# Design review: a minibinder against a basic face of integrase

This site on integrase posed a problem of mixed chemistry. Arginines and lysines crowded much of its surface, beside a nonpolar patch and loops with exposed backbone. A binder had to accommodate all three without burying charges that lacked partners.

Target sequence: MASIIKRGNSWRASISRKGFRKTATFDKKKDAEIWAKRYEANILDFGSPQEEQINESDSITLNDLFSRYGQKVSPNKRGYRFEITRFKAFKKFPIFSLSIHEVTPQKLAQWRDSRLKIVKSSTVNRDFNLISSVINYAIKEWGLNIPVNPVHMIKRPQDPPARDRRISEEEKNKIAKSLKWDGETQPTTVQQWVAFSLFLAIETAMRRGEITSILWKNVNLKEDYVYLEMTKNGDSRYVPLSNKAKNLIQILKKGEPDEHMVPIHPDCLSTLFRRAAKLNGLENIRFHDSRREATTRISKRLPNVLELSAVTGHKTLNNLKRYYRPIPADLAKKLNEES

Starting binder, 94 residues: DDDEIDPEEFSKFQFLFQVVEYPELLPEILDDDDDDDGGNYARKFLGAGSPDEIAFMMEKLRELLENYPGLKFDEVPIDEEKELYREFRRLLRQ

Predicted complex (target, then binder):
Amino acid sequence: MASIIKRGNSWRASISRKGFRKTATFDKKKDAEIWAKRYEANILDFGSPQEEQINESDSITLNDLFSRYGQKVSPNKRGYRFEITRFKAFKKFPIFSLSIHEVTPQKLAQWRDSRLKIVKSSTVNRDFNLISSVINYAIKEWGLNIPVNPVHMIKRPQDPPARDRRISEEEKNKIAKSLKWDGETQPTTVQQWVAFSLFLAIETAMRRGEITSILWKNVNLKEDYVYLEMTKNGDSRYVPLSNKAKNLIQILKKGEPDEHMVPIHPDCLSTLFRRAAKLNGLENIRFHDSRREATTRISKRLPNVLELSAVTGHKTLNNLKRYYRPIPADLAKKLNEES
Amino acid sequence: DDDEIDPEEFSKFQFLFQVVEYPELLPEILDDDDDDDGGNYARKFLGAGSPDEIAFMMEKLRELLENYPGLKFDEVPIDEEKELYREFRRLLRQ
């Protein structure tokens, strides 16, 4: 409830609502009333008074901006909790406790380079995107007085070269053994489903999210395909089943039409695959490398790039170049084959 | 119906279970960002939820797992994991 009290030739507005308290003094009663109404409306609409200006002192730091952004802006975003986690982690870096006017492109480049010793370029770029968003917002919406967003003045780290890791049959079988799956019986445990999914991925080139999203109604063993429904970021497609892929699916007890064929979370594929690989002393290997291996194998049978793209679901032909890693001996064999 | 399992909620339970069991793998899970694999599912889940809610769910899951000493996430049959999820869901509603 707001209080408007005349004080000599001026008017004092006092408001206390939901734990927020503030007073302000105005020359006119109308201005005090307008201010009080706006202050209370912001609390009711946004859960806080909504600070409209930043104090532009030489001491304002990026960590100050991160804290304010995390309170005022991040709650309206899909990635709110991730942003808060990153802002907390940023507090440990001295560069973000400097005055914003002291955060030069050179210092950001030094931070970039030190971070690259510990984390991937994609992680550094994601952090820079967040940092840049906070600075841009502060310039545009809070009146931060700097001439240029310094993140725009540095070169972003390049993504690493596309992975070219292959998965051999020996490696596949070692991993499956560690996951306790014999390759012939109905998977029952989480680790056995990971092994099954690995075998299926190598035969079909499906992404881990696609494998875990298959519904039984979309499996057609008579016509030898699985239908993958359109996702938020991808087009629908029919994935043809080789005899090996068909045999894998035929191991399974058919479920109800709307049940998942592979009943595990896609991160289980990544996590338990990586754990099994480590137990076998296998380095530099990820579940997603199975799609790379499958695409390479399928490309030998389907050299038409349009057919290959239709099977694998790659949106651009340039992406298919990354998966074609011919072994010179195999190419020599093909050159010496009779047509 | 209390006996029916929402696949998306079961999937979230599986994620939490593996994190409780193998917390040392969480940094690798969060850093798993392959070129054409539709993004990072763990970051999407953690980004969508309240940190306090996620912490509460993890606390309750740890309480539940105290009743099952020696149970390992990777060795649980899916049918038993579904029953464990039903028990977890009831615990959350308390």
């Amino acid at each position: 409830m707001a209080s408007i009290i005349k004080r000599g030739n001026s008017w004092r507005a006092s408001i206390s609502r939901k734990g927020f308290r503030k007073t302000a003094t105005f020359d006119k009663k109308k201005d005090a009333e307008i201010w009080a109404k706006r202050y209370e409306a912001n609390i009711l609409d946004f859960g806080s008074p909504q600070e409209e200006q930043i104090n532009e002192s030489d001491s304002i730091t990026l960590n100050d901006l991160f804290s304010r952004y995390g309170q005022k802006v991040s709650p309206n975003k899909r990635g709110y909790r991730f942003e808060i986690t990153r802002f907390k982690a940023f507090k440990k870096f001295p560069i973000f406790s400097l005055s914003i006017h002291e955060v030069t492109p050179q210092k950001l480049a030094q931070w970039r380079d030190s971070r690259l010793k510990i984390v991937k370029s994609s992680t550094v770029n994601r952090d820079f995107n967040l940092i840049s968003s906070v600075i841009n917002y502060a310039i545009k919406e809070w009146g931060l007085n700097i001439p240029v967003n310094p993140v725009h003045m540095i070169k972003r780290p390049q993504d690493p070269p596309a992975r070219d890791r292959r998965i051999s049959e020996e490696e596949k079988n070692k991993i499956a053994k560690s996951l306790k799956w014999d390759g012939e019986t109905q998977p029952t445990t989480v680790q056995q489903w990971v092994a099954f999914s690995l075998f299926l991925a190598i035969e079909t080139a499906m992404r881990r999210g696609e494998i875990t999203s298959i519904l039984w109604k979309n499996v057609n063993l008579k016509e030898d395909y699985v239908y993958l429904e359109m996702t938020k970021n991808g087009d629908s497609r029919y994935v043809p089943l080789s005899n090996k892929a068909k045999n894998l699916i035929q191991i399974l007890k058919k479920g109800e039409p709307d049940e998942h064929m592979v009943p595990i979370h896609p991160d289980c594929l990544s996590t338990l695959f990586r754990r099994a690989a480590k137990l076998n002393g296998l380095e530099n290997i990820r579940f997603h490398d199975s799609r790379r291996e499958a695409t390479t194998r399928i490309s030998k049978r389907l050299p038409n790039v349009l057919e290959l793209s239709a099977v694998t679901g790659h949106k651009t032909l340039n992406n298919l170049k990354r998966y074609y890693r011919p072994i010179p001996a195999d190419l020599a064999k093909k050159l010496n084959e009779e047509s | 119906d209390d006996d029916e399992i929402d696949p998306e909620e079961f999937s979230k339970f599986q994620f939490l279970f593996q994190v409780v069991e193998y917390p040392e793998l969480l940094p690798e899970i969060l850093d798993d960002d392959d070129d054409d694999d539709g993004g990072n599912y763990a970051r999407k889940f953690l980004g969508a939820g309240s940190p306090d809610e996620i912490a509460f769910m993890m606390e309750k899951l740890r309480e539940l797992l105290e009743n099952y000493p020696g149970l390992k996430f990777d060795e649980v049959p899916i049918d038993e994991e579904k029953e464990l999820y039903r028990e977890f869901r009831r615990l959350l509603r308390q």

All structures and binding outcomes here came from computation, and none from experiment.

## The nonpolar patch and the central surface

Variant 1, Pro7Ser with Ile78Tyr, was predicted to be inferior to the starting design. Binder Ile78 had rested against target Val190, Trp193 and Pro263. Tyrosine kept the backbone hydrogen bond to target Thr188 but packed only against Pro263, suggesting that its ring fitted poorly. Binder position 7 also lost its contact with target His260.

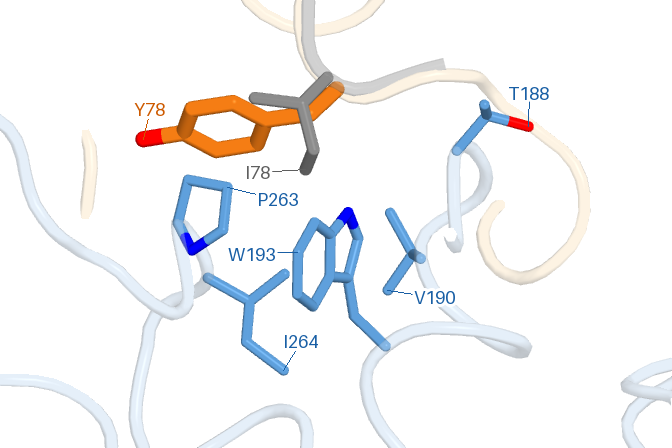
Ile78Tyr near target Val190, Trp193 and Pro263, with the old side chain gray, the new one orange and target residues blue. Here and below, any dashes link polar atoms that lie close in one sampled model; the text goes by what most predictions agree on, which may be fewer bonds.

With Asp34His and Ile78Leu, variant 2 held the target less firmly in the model. Binder His34 added contact with target Arg208 and a hydrogen bond to His288, while binder Asp37 stopped packing against both. Leucine, like tyrosine, lost target Val190 and Trp193, so isoleucine's branching may have mattered beyond its hydrophobicity.

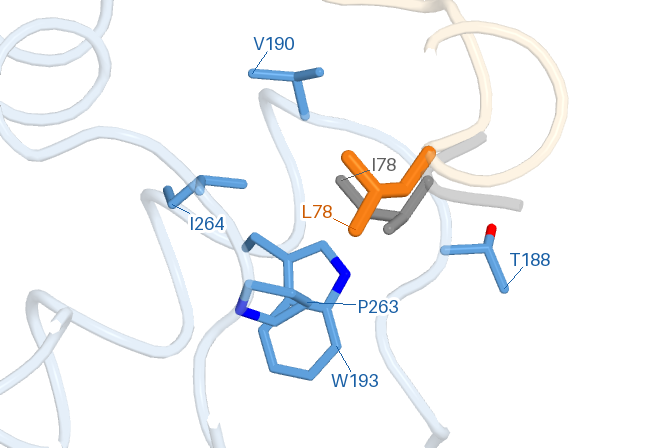
Ile78Leu near target Val190, Trp193 and Pro263.

When Phe15Asn and Tyr41Phe were introduced in variant 3, predicted binding weakened. The binder's Phe15 ring had lain against target His265, which asparagine only grazed. Without its hydroxyl, binder residue 41 left target Arg208, Gly209 and Pro266 for Asp267. Either change could have been responsible.

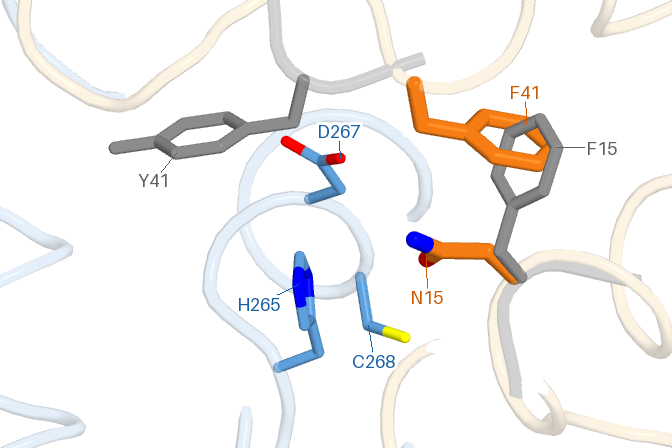
Tyr41Phe and Phe15Asn near target His265, Asp267 and Cys268, with the old binder overlaid on the new pose.

Variant 4, Tyr41Arg with Asp74Leu, was expected to bind less tightly than the starting design. Binder Leu74 retained backbone bonding to target Gln191 and added it to Val190, but could not replace aspartate's salt bridge to Arg275. Binder Arg41 kept only target Pro266 of tyrosine's partners. Both mutations made the binder less negative, plausibly a drawback against this basic surface.

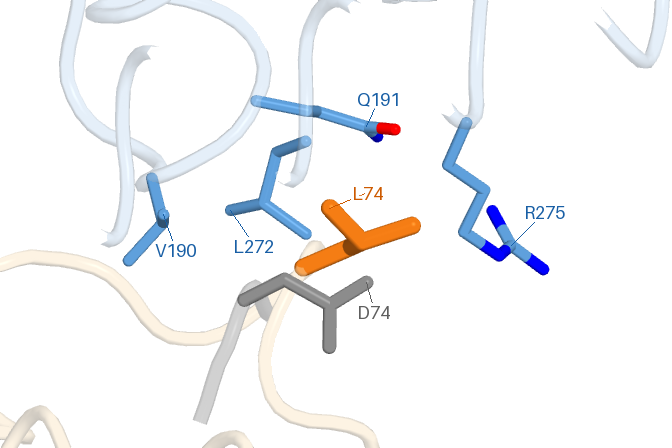
Asp74Leu near target Val190, Gln191, Leu272 and Arg275.

For variant 5, Glu75Phe with Glu81Arg, the computed interface was far worse. Both glutamates had made only glancing contact. Binder Phe75 now leaned on target Gln191, and binder Arg81 hydrogen-bonded to the backbone of target Thr188 and Pro263. However, binder Gln14 lost its hydrogen bond to target His265, and binder Val76 lost its bond to target Val190. These losses, or the more positive charge, probably outweighed the gains.

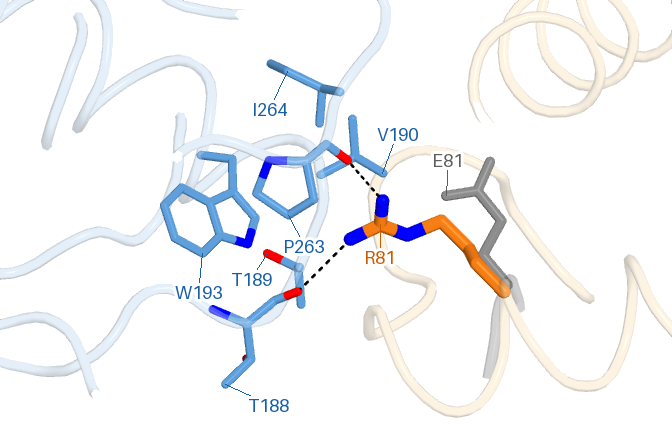
Glu81Arg near target Thr188, Val190 and Pro263.

Glu28Asp and Tyr41Asn made variant 6 a poorer predicted binder than the starting design. The shorter acid preserved the salt bridges to target Arg274 and Lys278. Asparagine gave up tyrosine's packing and merely brushed target His265 and Asp267, making the missing ring a plausible cause, though not an isolated one.

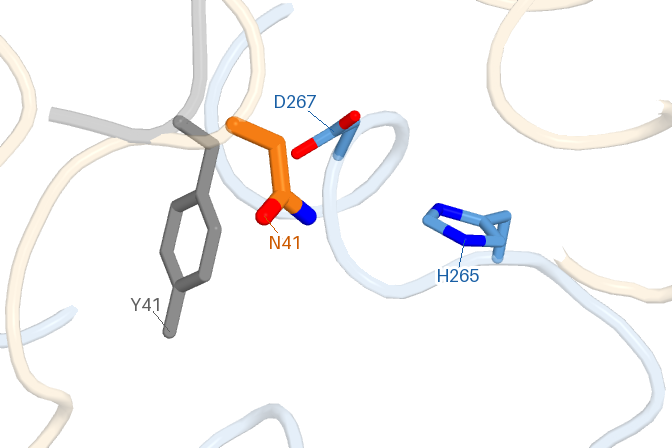
Tyr41Asn near target His265 and Asp267, with the old binder overlaid on the new pose.

With Tyr41Arg and Leu46Asn, variant 7 had a weaker modelled grip. Neither new residue made a lasting contact, so tyrosine's packing and leucine's faint touch on target Arg81 both vanished. The binder shifted, and its Asp37 exchanged target Arg208 for Arg207 and Arg291.

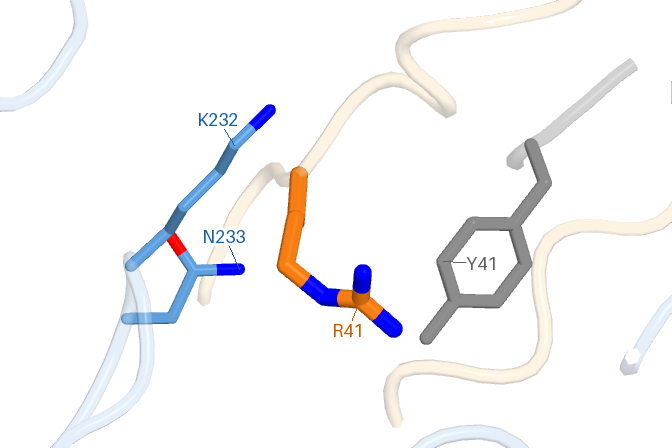
Tyr41Arg with target Lys232 and Asn233, the old binder overlaid on the new pose.

Once Gln14Arg and Asp31Pro were introduced in variant 8, predicted binding fell sharply. Binder Gln14 had hydrogen-bonded to the backbone of target Pro263 and His265, while binder Asp31 had engaged target Lys120 and Thr123. Arginine might have crowded the first site, and proline might have distorted its helix, but the variant could not be placed reliably enough to tell. The starting sequence remained the best design so far.

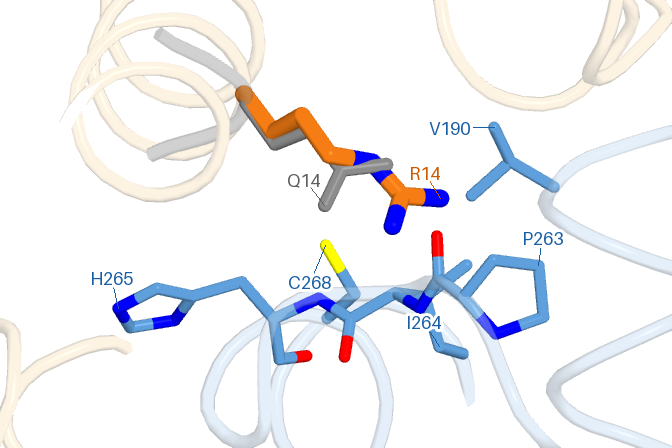
Gln14Arg near target Pro263, Ile264 and His265, with the variant overlaid on the earlier design's pose.

## The target helix bearing Arg274 and Arg275

Variant 9, Leu25Glu with Asp31Ser, was expected to bind more tightly than the starting design. Binder Glu25 preserved leucine's packing against target Thr271 and Arg275 and added salt bridges to Arg274 and Arg275. Its methylene groups and terminal charge apparently served both purposes. Binder Glu24 also paired with target Arg275, although binder Glu28 lost its bridges and Ser31 only skimmed aspartate's former partners. Both mutations were carried forward.

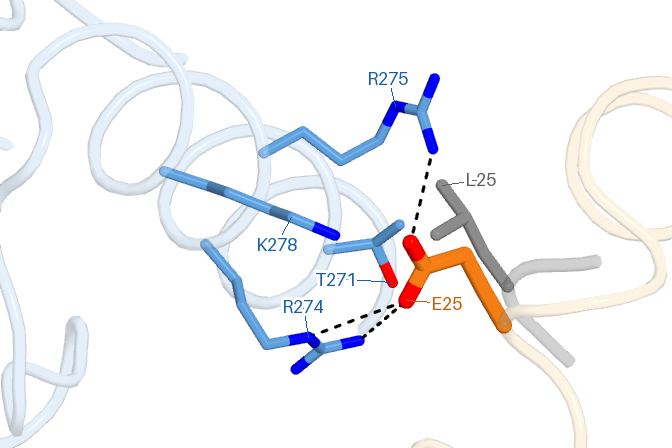
Leu25Glu near target Thr271, Arg274, Arg275 and Lys278.

For variant 10, Glu25Arg with Ala48Val, modelled binding was worse than for the best design so far. Binder Arg25 hydrogen-bonded to target Thr271, but replaced glutamate's salt bridges with a positive charge beside Arg274. Binder Val48 gained only a slight touch on target Arg81, so charge reversal was the likelier cause.

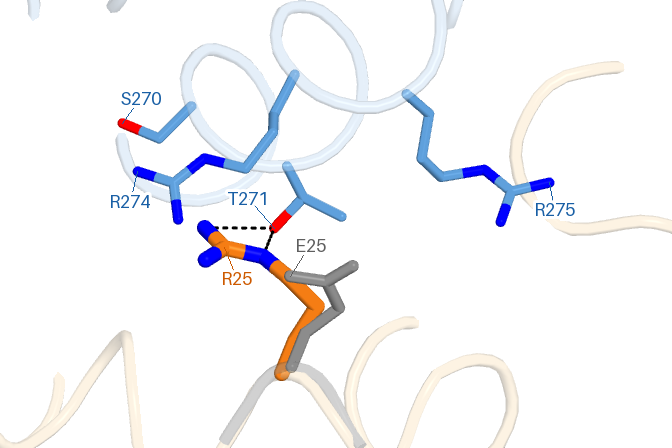
Glu25Arg near target Thr271, Arg274 and Arg275.

## The rim and the surface around target Cys268

Ala48Glu and Lys82Arg left variant 11 on par with the best design so far in predicted binding. Binder residue 48 had no stable partner before or after, and binder Arg82 only just reached target Pro263. Neither mutation was kept.

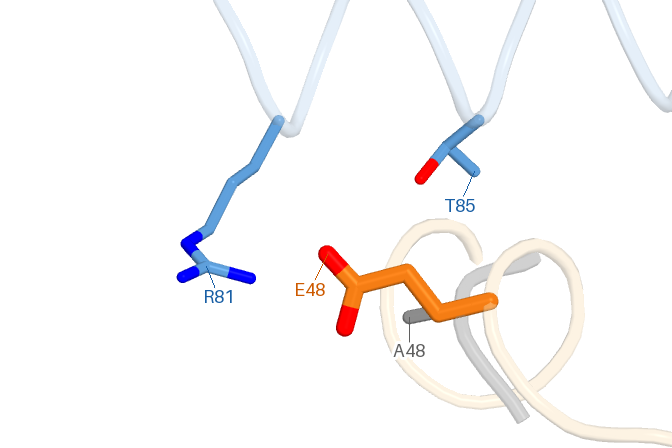
Ala48Glu with target Arg81 and Thr85, the old binder overlaid on the new pose.

With Gln18Leu and Met58Leu, variant 12 was predicted to hold the target more firmly. Binder Gln18 had contacted target Cys268 and Thr271, hydrogen-bonding to the latter. Leucine surrendered that bond but packed against both residues and Asp267, suggesting that nonpolar coverage was worth more here. Binder Glu75 also gained a salt bridge to target Lys180. Binder residue 58 made no consistent contact, though an indirect contribution remained possible. Both mutations were retained.

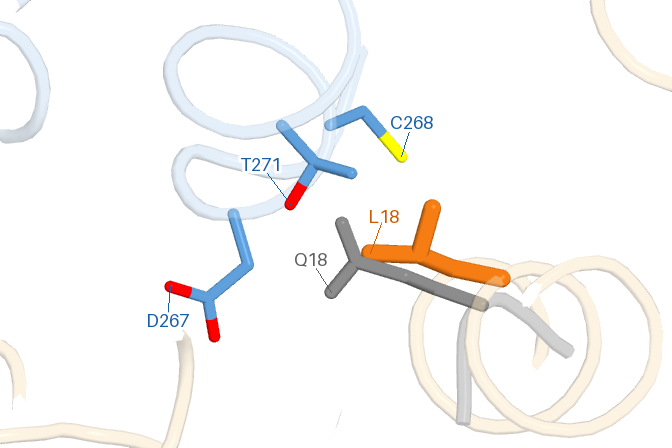
Gln18Leu near target Asp267, Cys268 and Thr271.

## The binder's acidic loops and their neighbours

When Ser31Asp and Gly38Asp were introduced in variant 13, computed binding stayed about the same. Restored binder Asp31 formed a salt bridge with target Arg126, whereas binder Asp38, like glycine, found no regular partner. Extra negative charge apparently did not suffice, and neither mutation was adopted.

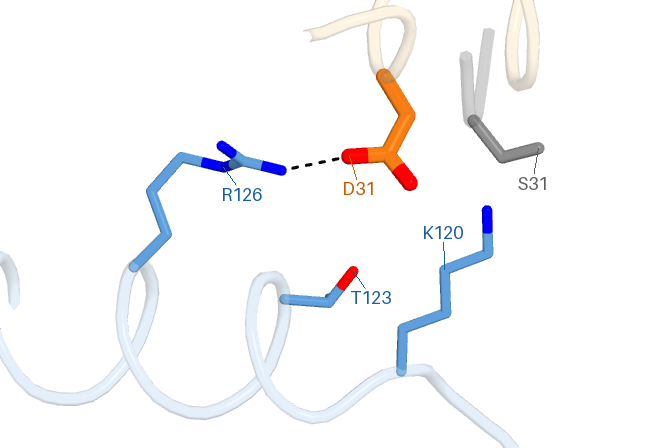
Ser31Asp near target Lys120, Thr123 and Arg126.

For variant 14, Ile29Lys with Asp74Asn, the predicted interface was far worse than that of the best design so far. Binder Asn74 kept aspartate's contacts and added a hydrogen bond to target Gln191. Binder Ile29 had lain near target Arg274, where lysine may have been repelled. The binder shifted, leaving its Lys29 grazing target Thr123, and its Glu24 and Asp32 lost their respective bridges to target Arg275 and Arg208.

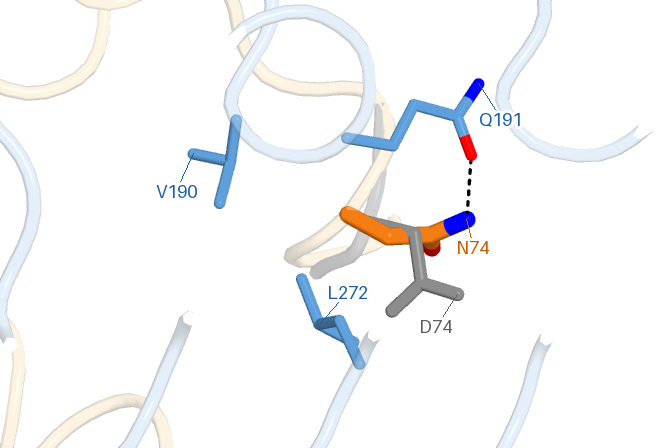
Asp74Asn near target Val190, Gln191 and Leu272.

## The whole interface

Variant 12 was the best overall. It carried Gln18Leu, Leu25Glu, Asp31Ser and Met58Leu, and was predicted to bind far better than the start, with a confidently modelled interface.

Final sequence: DDDEIDPEEFSKFQFLFLVVEYPEELPEILSDDDDDDGGNYARKFLGAGSPDEIAFMLEKLRELLENYPGLKFDEVPIDEEKELYREFRRLLRQ

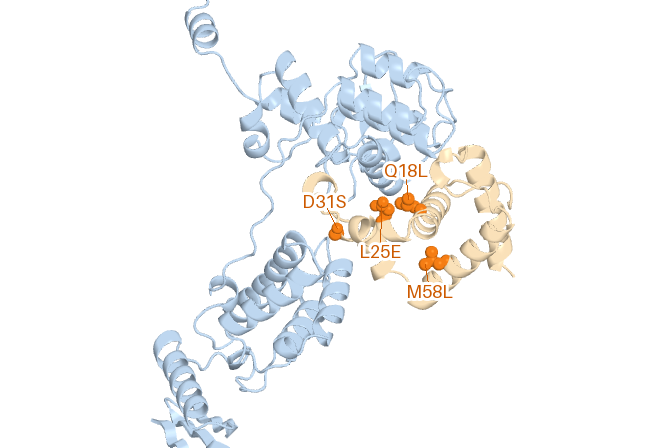
The final complex, with the target pale blue, the binder pale orange and side chains that differ from the start as orange spheres.

The predictions favored acids placed directly against the target's arginines. Binder Glu25 met target Arg274 and Arg275, supported by binder Glu24, while binder Asp32, Asp33, Asp36 and Asp37 engaged target Arg126, Arg208 and Arg291. For packing, they favored a binder with leucine at 18, isoleucine at 78, and the rings of Phe15, Tyr41 and the untested Phe73. Binder Gln14 and the backbone at positions 74, 76 and 78 supplied hydrogen bonds to the target's loops.

Because mutations came in pairs, each preference remained an inference. On that footing, the predictions argued against positive side chains at binder positions 14, 25, 29, 41 and 81, proline at 31, and replacing Tyr41 or Ile78 even with close relatives.